Scientist: The target is a DUF6455 domain-containing protein from Rhodobacterales, possibly just one domain of it, and the binder is a 75-residue minibinder.

Target sequence: MTLATSAYTAPLGNPALHFELTRLAAANMGVCMSTAMASGALGVKDHADMITRCRSCPFAQACMEALAEGQVPAECGNRSLLYGLAG

Starting binder: MKEELLKEMDSLIEIGEELLEKNKNRPKKQEMIKEKIERVEEMRVYFKNIDASDEEVEEFIEMVREVKESLKELA

Co-folded model of the target and the binder:
């Protein structure tokens, strides 16, 4: 079957891993997500969407390496949202 | 299982907040405890908002255990 939908329906990445990757990306940009949610700057749905977006990212291994060095990859789908939260 | 894990997360947040008060005069330890509290708070928000499979719930259970051990080390 060539529905190509198998690529579009591929399992999302590990939710625990990508939760941590999203936290590290935020921290590397100076963002505490719990503070942002408490202030209303980050919605609860937007928070969940960030992590889900991270779970669909094909670059998790490279991202982990960059985050360990204090950087957020340019390819990170959450970079622009985090930049806005950082101010 | 989901409801029980959410209650466990709430319990850890309460424990962490008590540890913050007990360690008011130890700023390095407070910073470490705050990080654990923030981690559990953010985890709870995410976990509550997804429809996790049983396998995925097990992964969150392991993360909660890790935080619990970390808080015990900070106690």
């Amino acid at each position: 079957m060539t529905l190509a939908t198998s690529a579009y329906t591929a399992p999302l990445g590990n939710p625990a891993l990508h939760f941590e990757l999203t936290r590290l990306a935020a921290a590397n940009m100076g963002v505490c997500m719990s503070t942002a949610m408490a202030s209303g700057a980050l919605g609860v749905k937007d928070h969940a969407d960030m992590i889900t977006r991270c779970r669909s990212c094909p670059f998790a291994q490279a991202c982990m390496e960059a985050l360990a060095e204090g950087q957020v990859p340019a390819e990170c789908g959450n970079r622009s949202l985090l930049y806005g939260l950082a101010g | 299982m989901k409801e029980e894990l959410l209650k466990e997360m709430d319990s850890l947040i309460e424990i962490g907040e008590e540890l913050l008060e007990k360690n008011k005069n130890r700023p390095k330890k407070q910073e470490m405890i705050k990080e654990k509290i923030e981690r559990v708070e953010e985890m709870r928000v995410y976990f509550k908002n997804i429809d996790a499979s049983d396998e995925e719930v097990e992964e969150f259970i392991e993360m909660v255990r890790e935080v619990k051990e970390s808080l015990k080390e900070l106690a």

What does the site look like?

Colleague: It is mostly helical. The target offers nonpolar side chains such as P15, F19, M37 and I51, along with charged E20, R23 and R55. The binder meets them with its second and third helices. All the structures and outcomes we discuss are computed, and none is measured.

Scientist: What does E38D+R39K do, in the binder's second helix?

Colleague: Predicted binding is stronger, so this variant becomes the parent. The shorter D38 stays against target C32 and adds a hydrogen bond to S34. K39 keeps arginine's salt bridge to target E20 and its contact with F19 and R23. The new bond may help, but the mutations aren't tested separately.

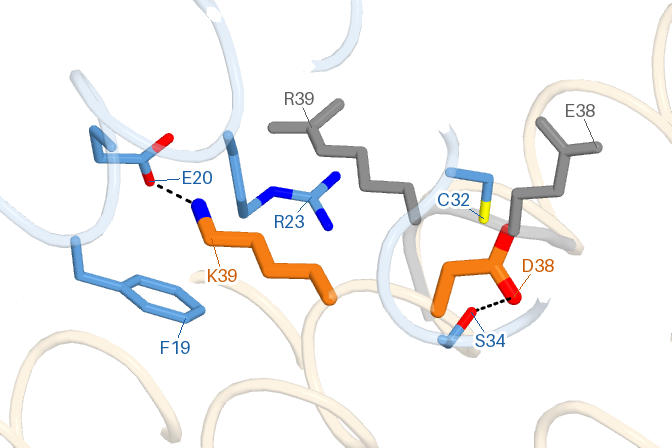
R39K and E38D near target F19, E20, R23, C32 and S34, with old side chains gray, new ones orange and target residues blue. The close-ups each come from a single predicted structure, whose polar contacts are dashed; the discussion ignores those that don't recur across predictions.

Scientist: And D38Q+E42S+E56R?

Colleague: It scores below the parent. Serine is too short to replace E42's salt bridge to target R23 or its hydrogen bonds to the M33 and S34 backbone. On the third helix, R56 puts a positive charge beside target R55, where glutamate formed a salt bridge. Q38 leaves target C32 and the whole binder shifts, so the cause is hard to place.

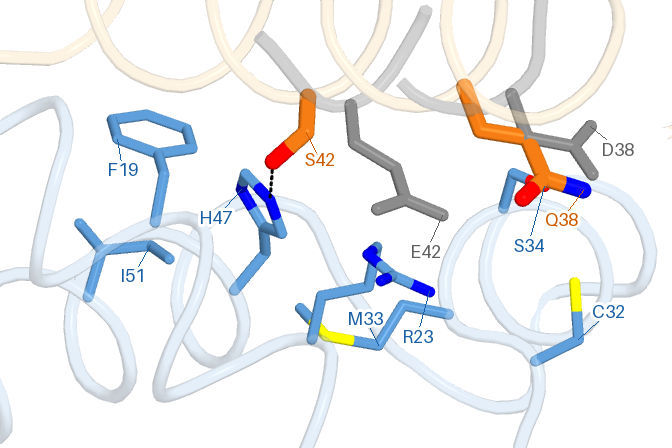
E42S and D38Q with target F19, R23, C32, M33, S34, H47 and I51.

Scientist: What about D38M+K39M+E42N?

Colleague: The modelled interface deteriorates. M38 loses the hydrogen bond to target S34, though N42 makes one. Neither M39 nor N42 is charged, so their salt bridges to target E20 and R23 disappear, which plausibly explains the decline.

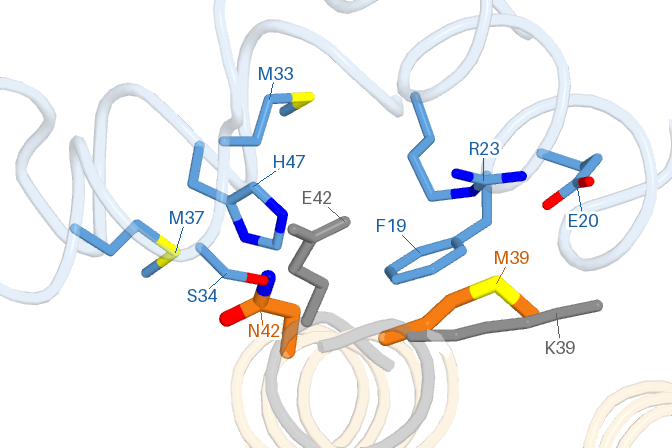
E42N and K39M with target F19, E20, R23, M33, S34, M37 and H47.

Scientist: How does D38S+E59S fare?

Colleague: It scores level with the parent, which stays. Both serines make less contact but preserve a hydrogen bond, S38 to target S34 and S59, on the third helix, to N14. Neither position seems to need its negative charge.

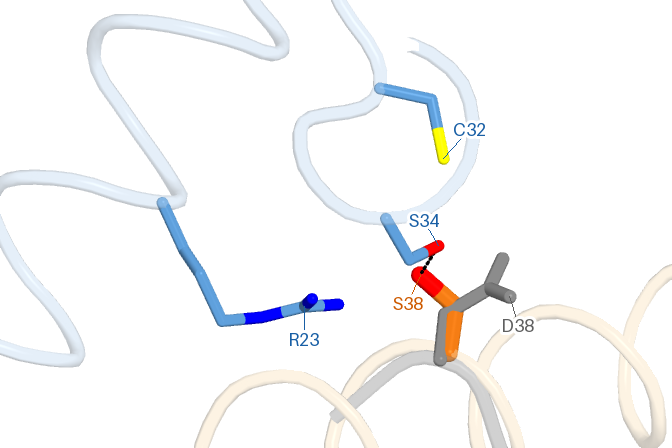
D38S with target R23, C32 and S34.

Scientist: What happens with E35D+I50V+A52L?

Colleague: A large predicted gain, making this the new parent. D35 retains the salt bridge to target R23. In the binder's loop, where neither old residue made steady contact, V50 now rests on target A48 and L52 grazes R55. Binder F60 also reaches target A16 and F19, although Y46 loses its hydrogen bond to R55. The binder may be seated better overall, but no single mutation can take the credit.

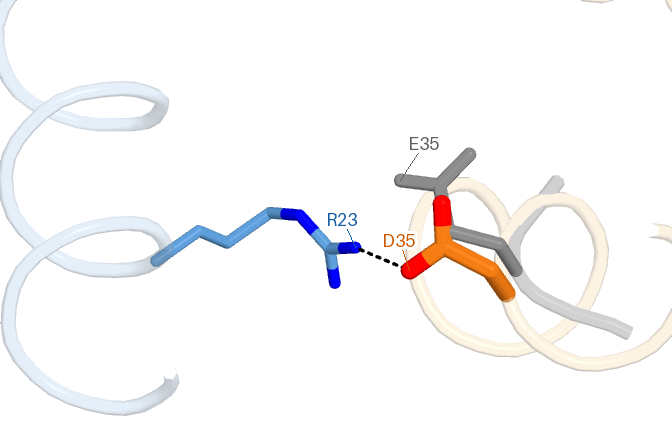
E35D with target R23.

Scientist: And D38E+E42P?

Colleague: Predicted binding is much weaker. P42 still touches target F19 but gives up the R23 salt bridge and the hydrogen bond to the S34 backbone. Proline also lacks the amide hydrogen a helix needs, so it may distort the binder. E38 only brushes target C32 and S34.

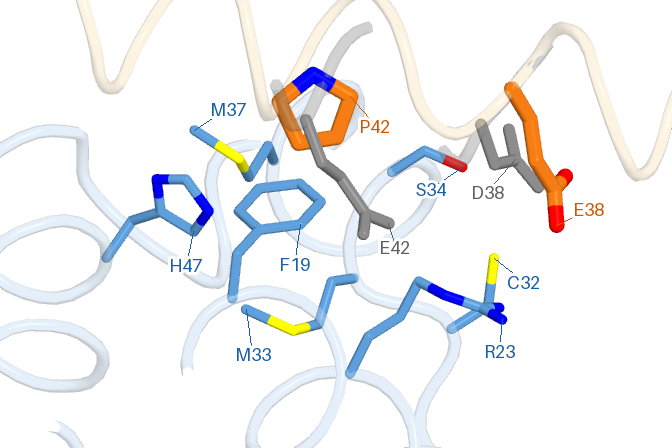
E42P and D38E with target F19, R23, C32, M33, S34, M37 and H47.

Scientist: What comes of Y46F+E56D?

Colleague: It scores far below the parent. Without its hydroxyl, the second helix's F46 trades target A48 for F19 while staying on I51. D56 keeps the salt bridge to target R55, but binder F60 loses P15 and A16. Perhaps the shorter acid pulls the third helix out of position, though either mutation could be responsible.

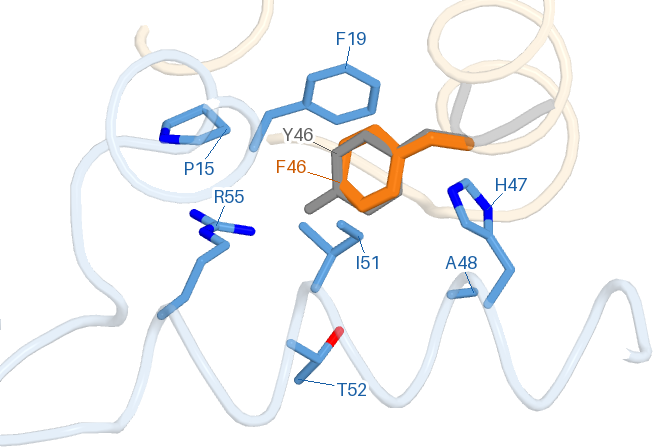
Y46F with target P15, F19, H47, A48, I51, T52 and R55.

Scientist: What about E41L+L52S+M63R?

Colleague: That is predicted to be harmful. L41, on the second helix, gains contact with target S34, but S52 loses touch with the target and binder V50 leaves A48. On the third helix, R63 keeps target A16 but loses F19, an aromatic ring that methionine's nonpolar chain probably suits better.

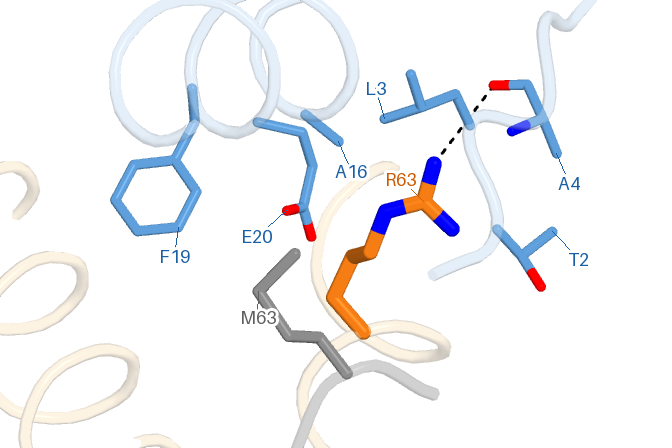
M63R with target T2, L3, A4, A16, F19 and E20.

Scientist: And K39Q+F60W?

Colleague: A large predicted loss. Neutral Q39 gives up both the salt bridge to target E20 and contact with F19. W60 touches target P15, A16 and F19 just as phenylalanine does, so any cost of its bulk is not evident from its own contacts.

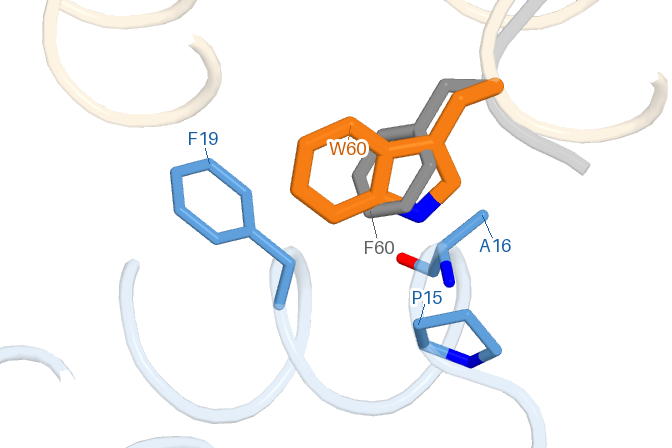
F60W with target P15, A16 and F19.

Scientist: How does Q30R+M63I do?

Colleague: The modelled interface improves, and both mutations are carried into the next parent. Position 30, on the second helix, makes no steady target contact before or after. I63 keeps target A16 and F19 and also touches E20. A snugger fit there may outweigh the like charges now close together, binder K39 by target R23 and binder E66 by target E20. An indirect effect of R30 remains possible.

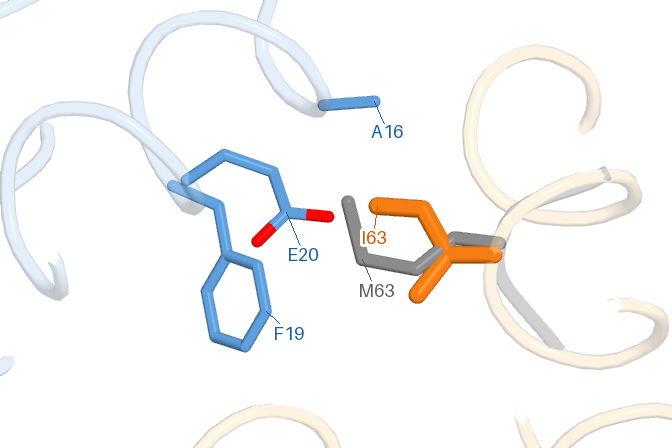
M63I with target A16, F19 and E20.

Scientist: What about E42N+F60H?

Colleague: Predicted binding is far weaker. N42 hydrogen-bonds to target H47 but abandons glutamate's contacts with F19, R23, M33 and S34. The more polar H60 bonds to the target's A16 backbone and leaves F19. The new hydrogen bonds seem a poor exchange for the lost packing and salt bridge.

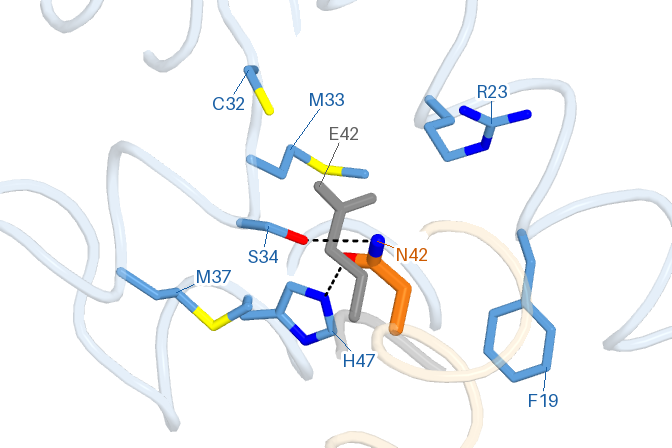
E42N with target F19, R23, C32, M33, S34, M37 and H47.

Scientist: And E41R+E59L?

Colleague: It is predicted to be harmless, with no gain to displace the parent. Position 41 only skims target S34 with either charge. L59 stays on target P15 and drops the hydrogen bond to N14, suggesting that bond is dispensable.

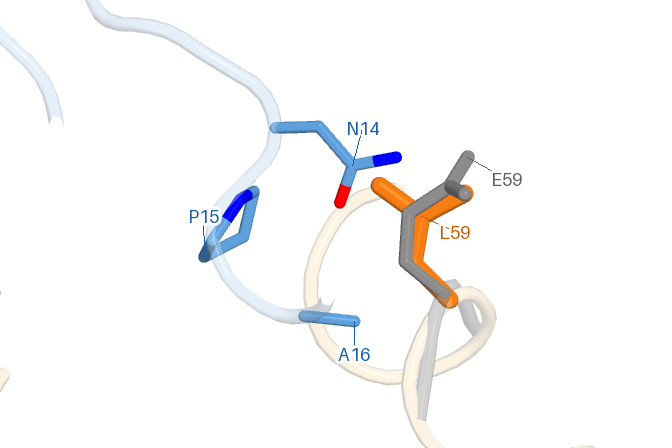
E59L with target N14, P15 and A16.

Scientist: What does E41R+E42R+E59S give?

Colleague: The modelled interface deteriorates sharply. R41 makes no steady contact, and S59 keeps only target P15. R42 touches plenty of the target, but sets a positive charge beside R23 where there was a salt bridge. Since E41R and E59S each appear in variants with little predicted change, E42R is the likeliest cause.

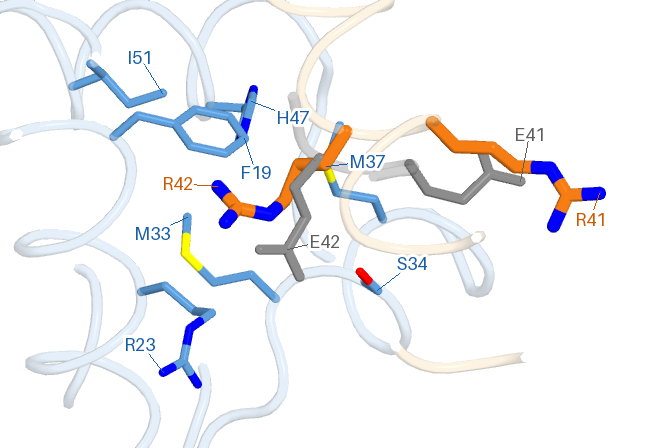
E42R and E41R with target F19, R23, M33, S34, M37, H47 and I51.

Scientist: How about D35E+I63Y?

Colleague: It scores well below the parent, a large drop. E35 keeps the salt bridge to target R23, while Y63 stays on A16 and F19 and hydrogen-bonds to E20. Elsewhere, binder D38 leaves target C32 and V50 leaves A48. The larger side chains may unseat the binder, though their own contacts don't explain the result.

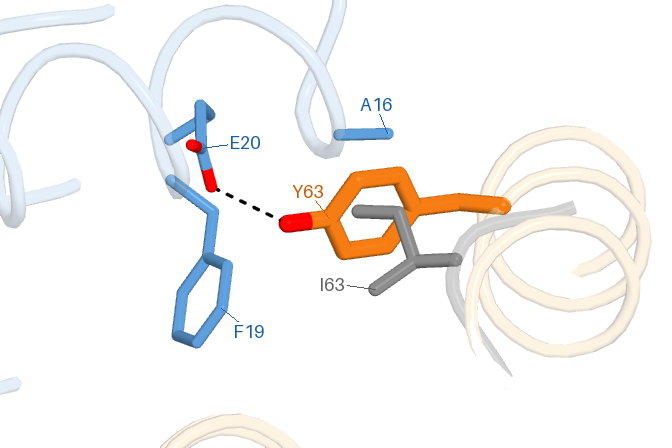
I63Y with target A16, F19 and E20.

Scientist: And D35N+V50A+E59L?

Colleague: Predicted binding is essentially unchanged, so the parent remains. N35 loses the salt bridge to target R23, A50 only grazes A48, and L59 again lets go of N14. Binder L52 picks up target P15, which may compensate, but none of the lost contacts looks essential.

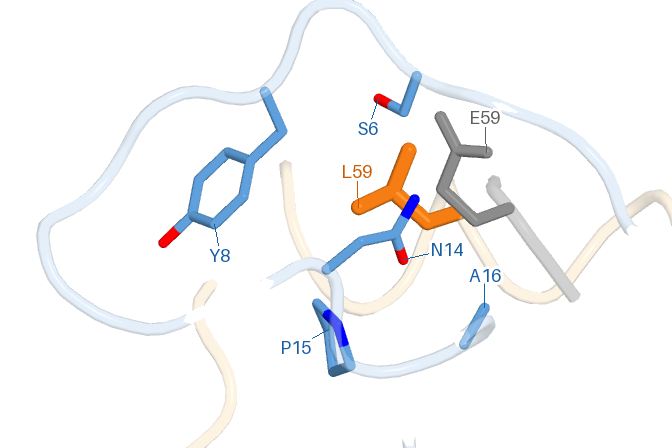
E59L with target S6, Y8, N14, P15 and A16.

Scientist: What happens with K34Q+D35N+V45A, all in the second helix?

Colleague: There is no clear predicted gain or loss, and the parent is kept. Q34 loses a faint contact with target T35, and N35 again forgoes its salt bridge. The smaller A45 holds target M37 but no longer reaches V44 or H47, so that patch apparently needn't be filled completely.

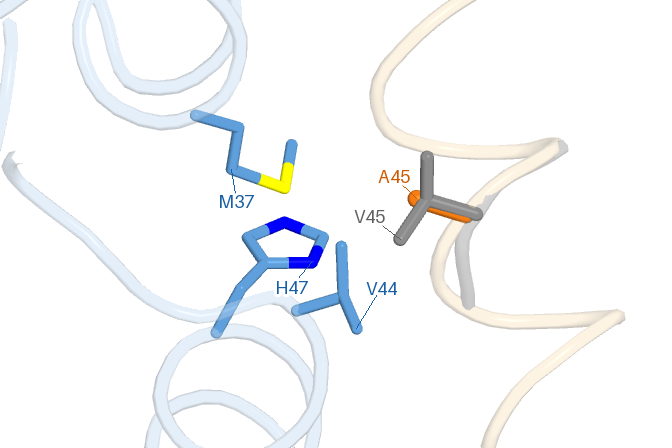
V45A with target M37, V44 and H47.

Scientist: And E56F+E59Q?

Colleague: That is predicted to be very harmful. Both new residues touch target P15, but F56 cannot form the salt bridge to R55, and Q59 loses N14. Other variants give up that N14 contact at little predicted cost, which points toward position 56.

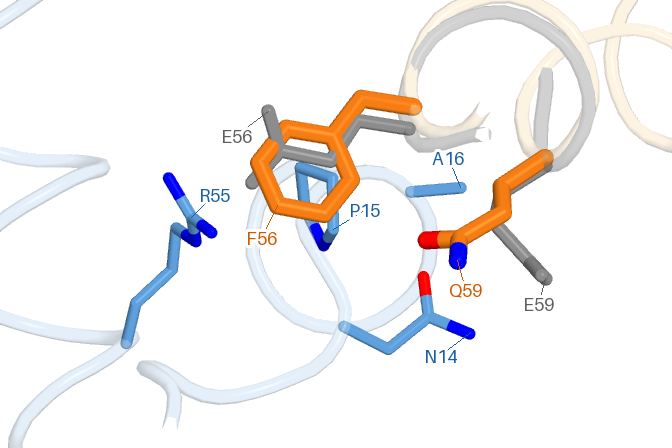
E59Q and E56F with target N14, P15, A16 and R55.

Scientist: Which design comes out best overall?

Colleague: The one carrying Q30R+E35D+E38D+R39K+I50V+A52L+M63I. It scores far above the start, and its interface is modelled with confidence, though whether it really binds is unknown.

Final binder: MKEELLKEMDSLIEIGEELLEKNKNRPKKREMIKDKIDKVEEMRVYFKNVDLSDEEVEEFIEIVREVKESLKELA

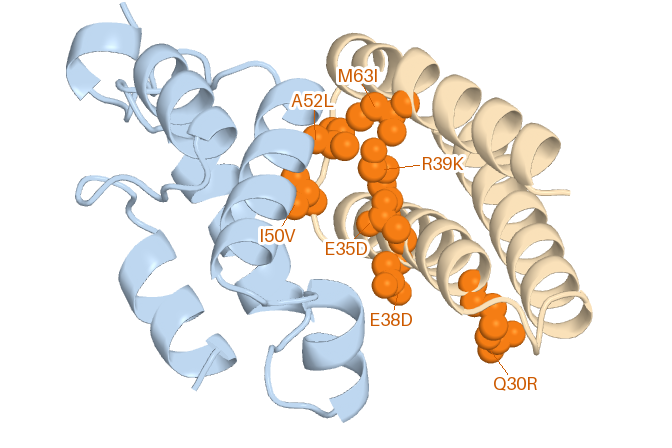
The final complex, with the target pale blue, the binder pale orange and side chains that differ from the start as orange spheres.

Scientist: So what does this target want from a binder?

Colleague: The predictions favor matched charges around a nonpolar patch. On the binder, that means glutamate at 42 for target R23 and the S34 backbone, a positive residue at 39 for E20, and glutamate at 56 for R55. Between them, M43, F60 and a medium-sized nonpolar residue such as I63 cover target F19, while Y46 lies on A48 and I51. Mutations always come in groups here, so each preference is an inference.

Binder positions 41 and 59 look permissive, 35 and 38 accept short polar residues, and 45 and 50 tolerate alanine. The predictions argue against replacing E42 or E56, especially with arginine facing the target's own arginines, against removing the charge at 39, and against swapping F60 or putting arginine or tyrosine at 63. Even the conservative-looking pair Y46F+E56D brings a large predicted loss, so side-chain length and shape seem to matter alongside charge.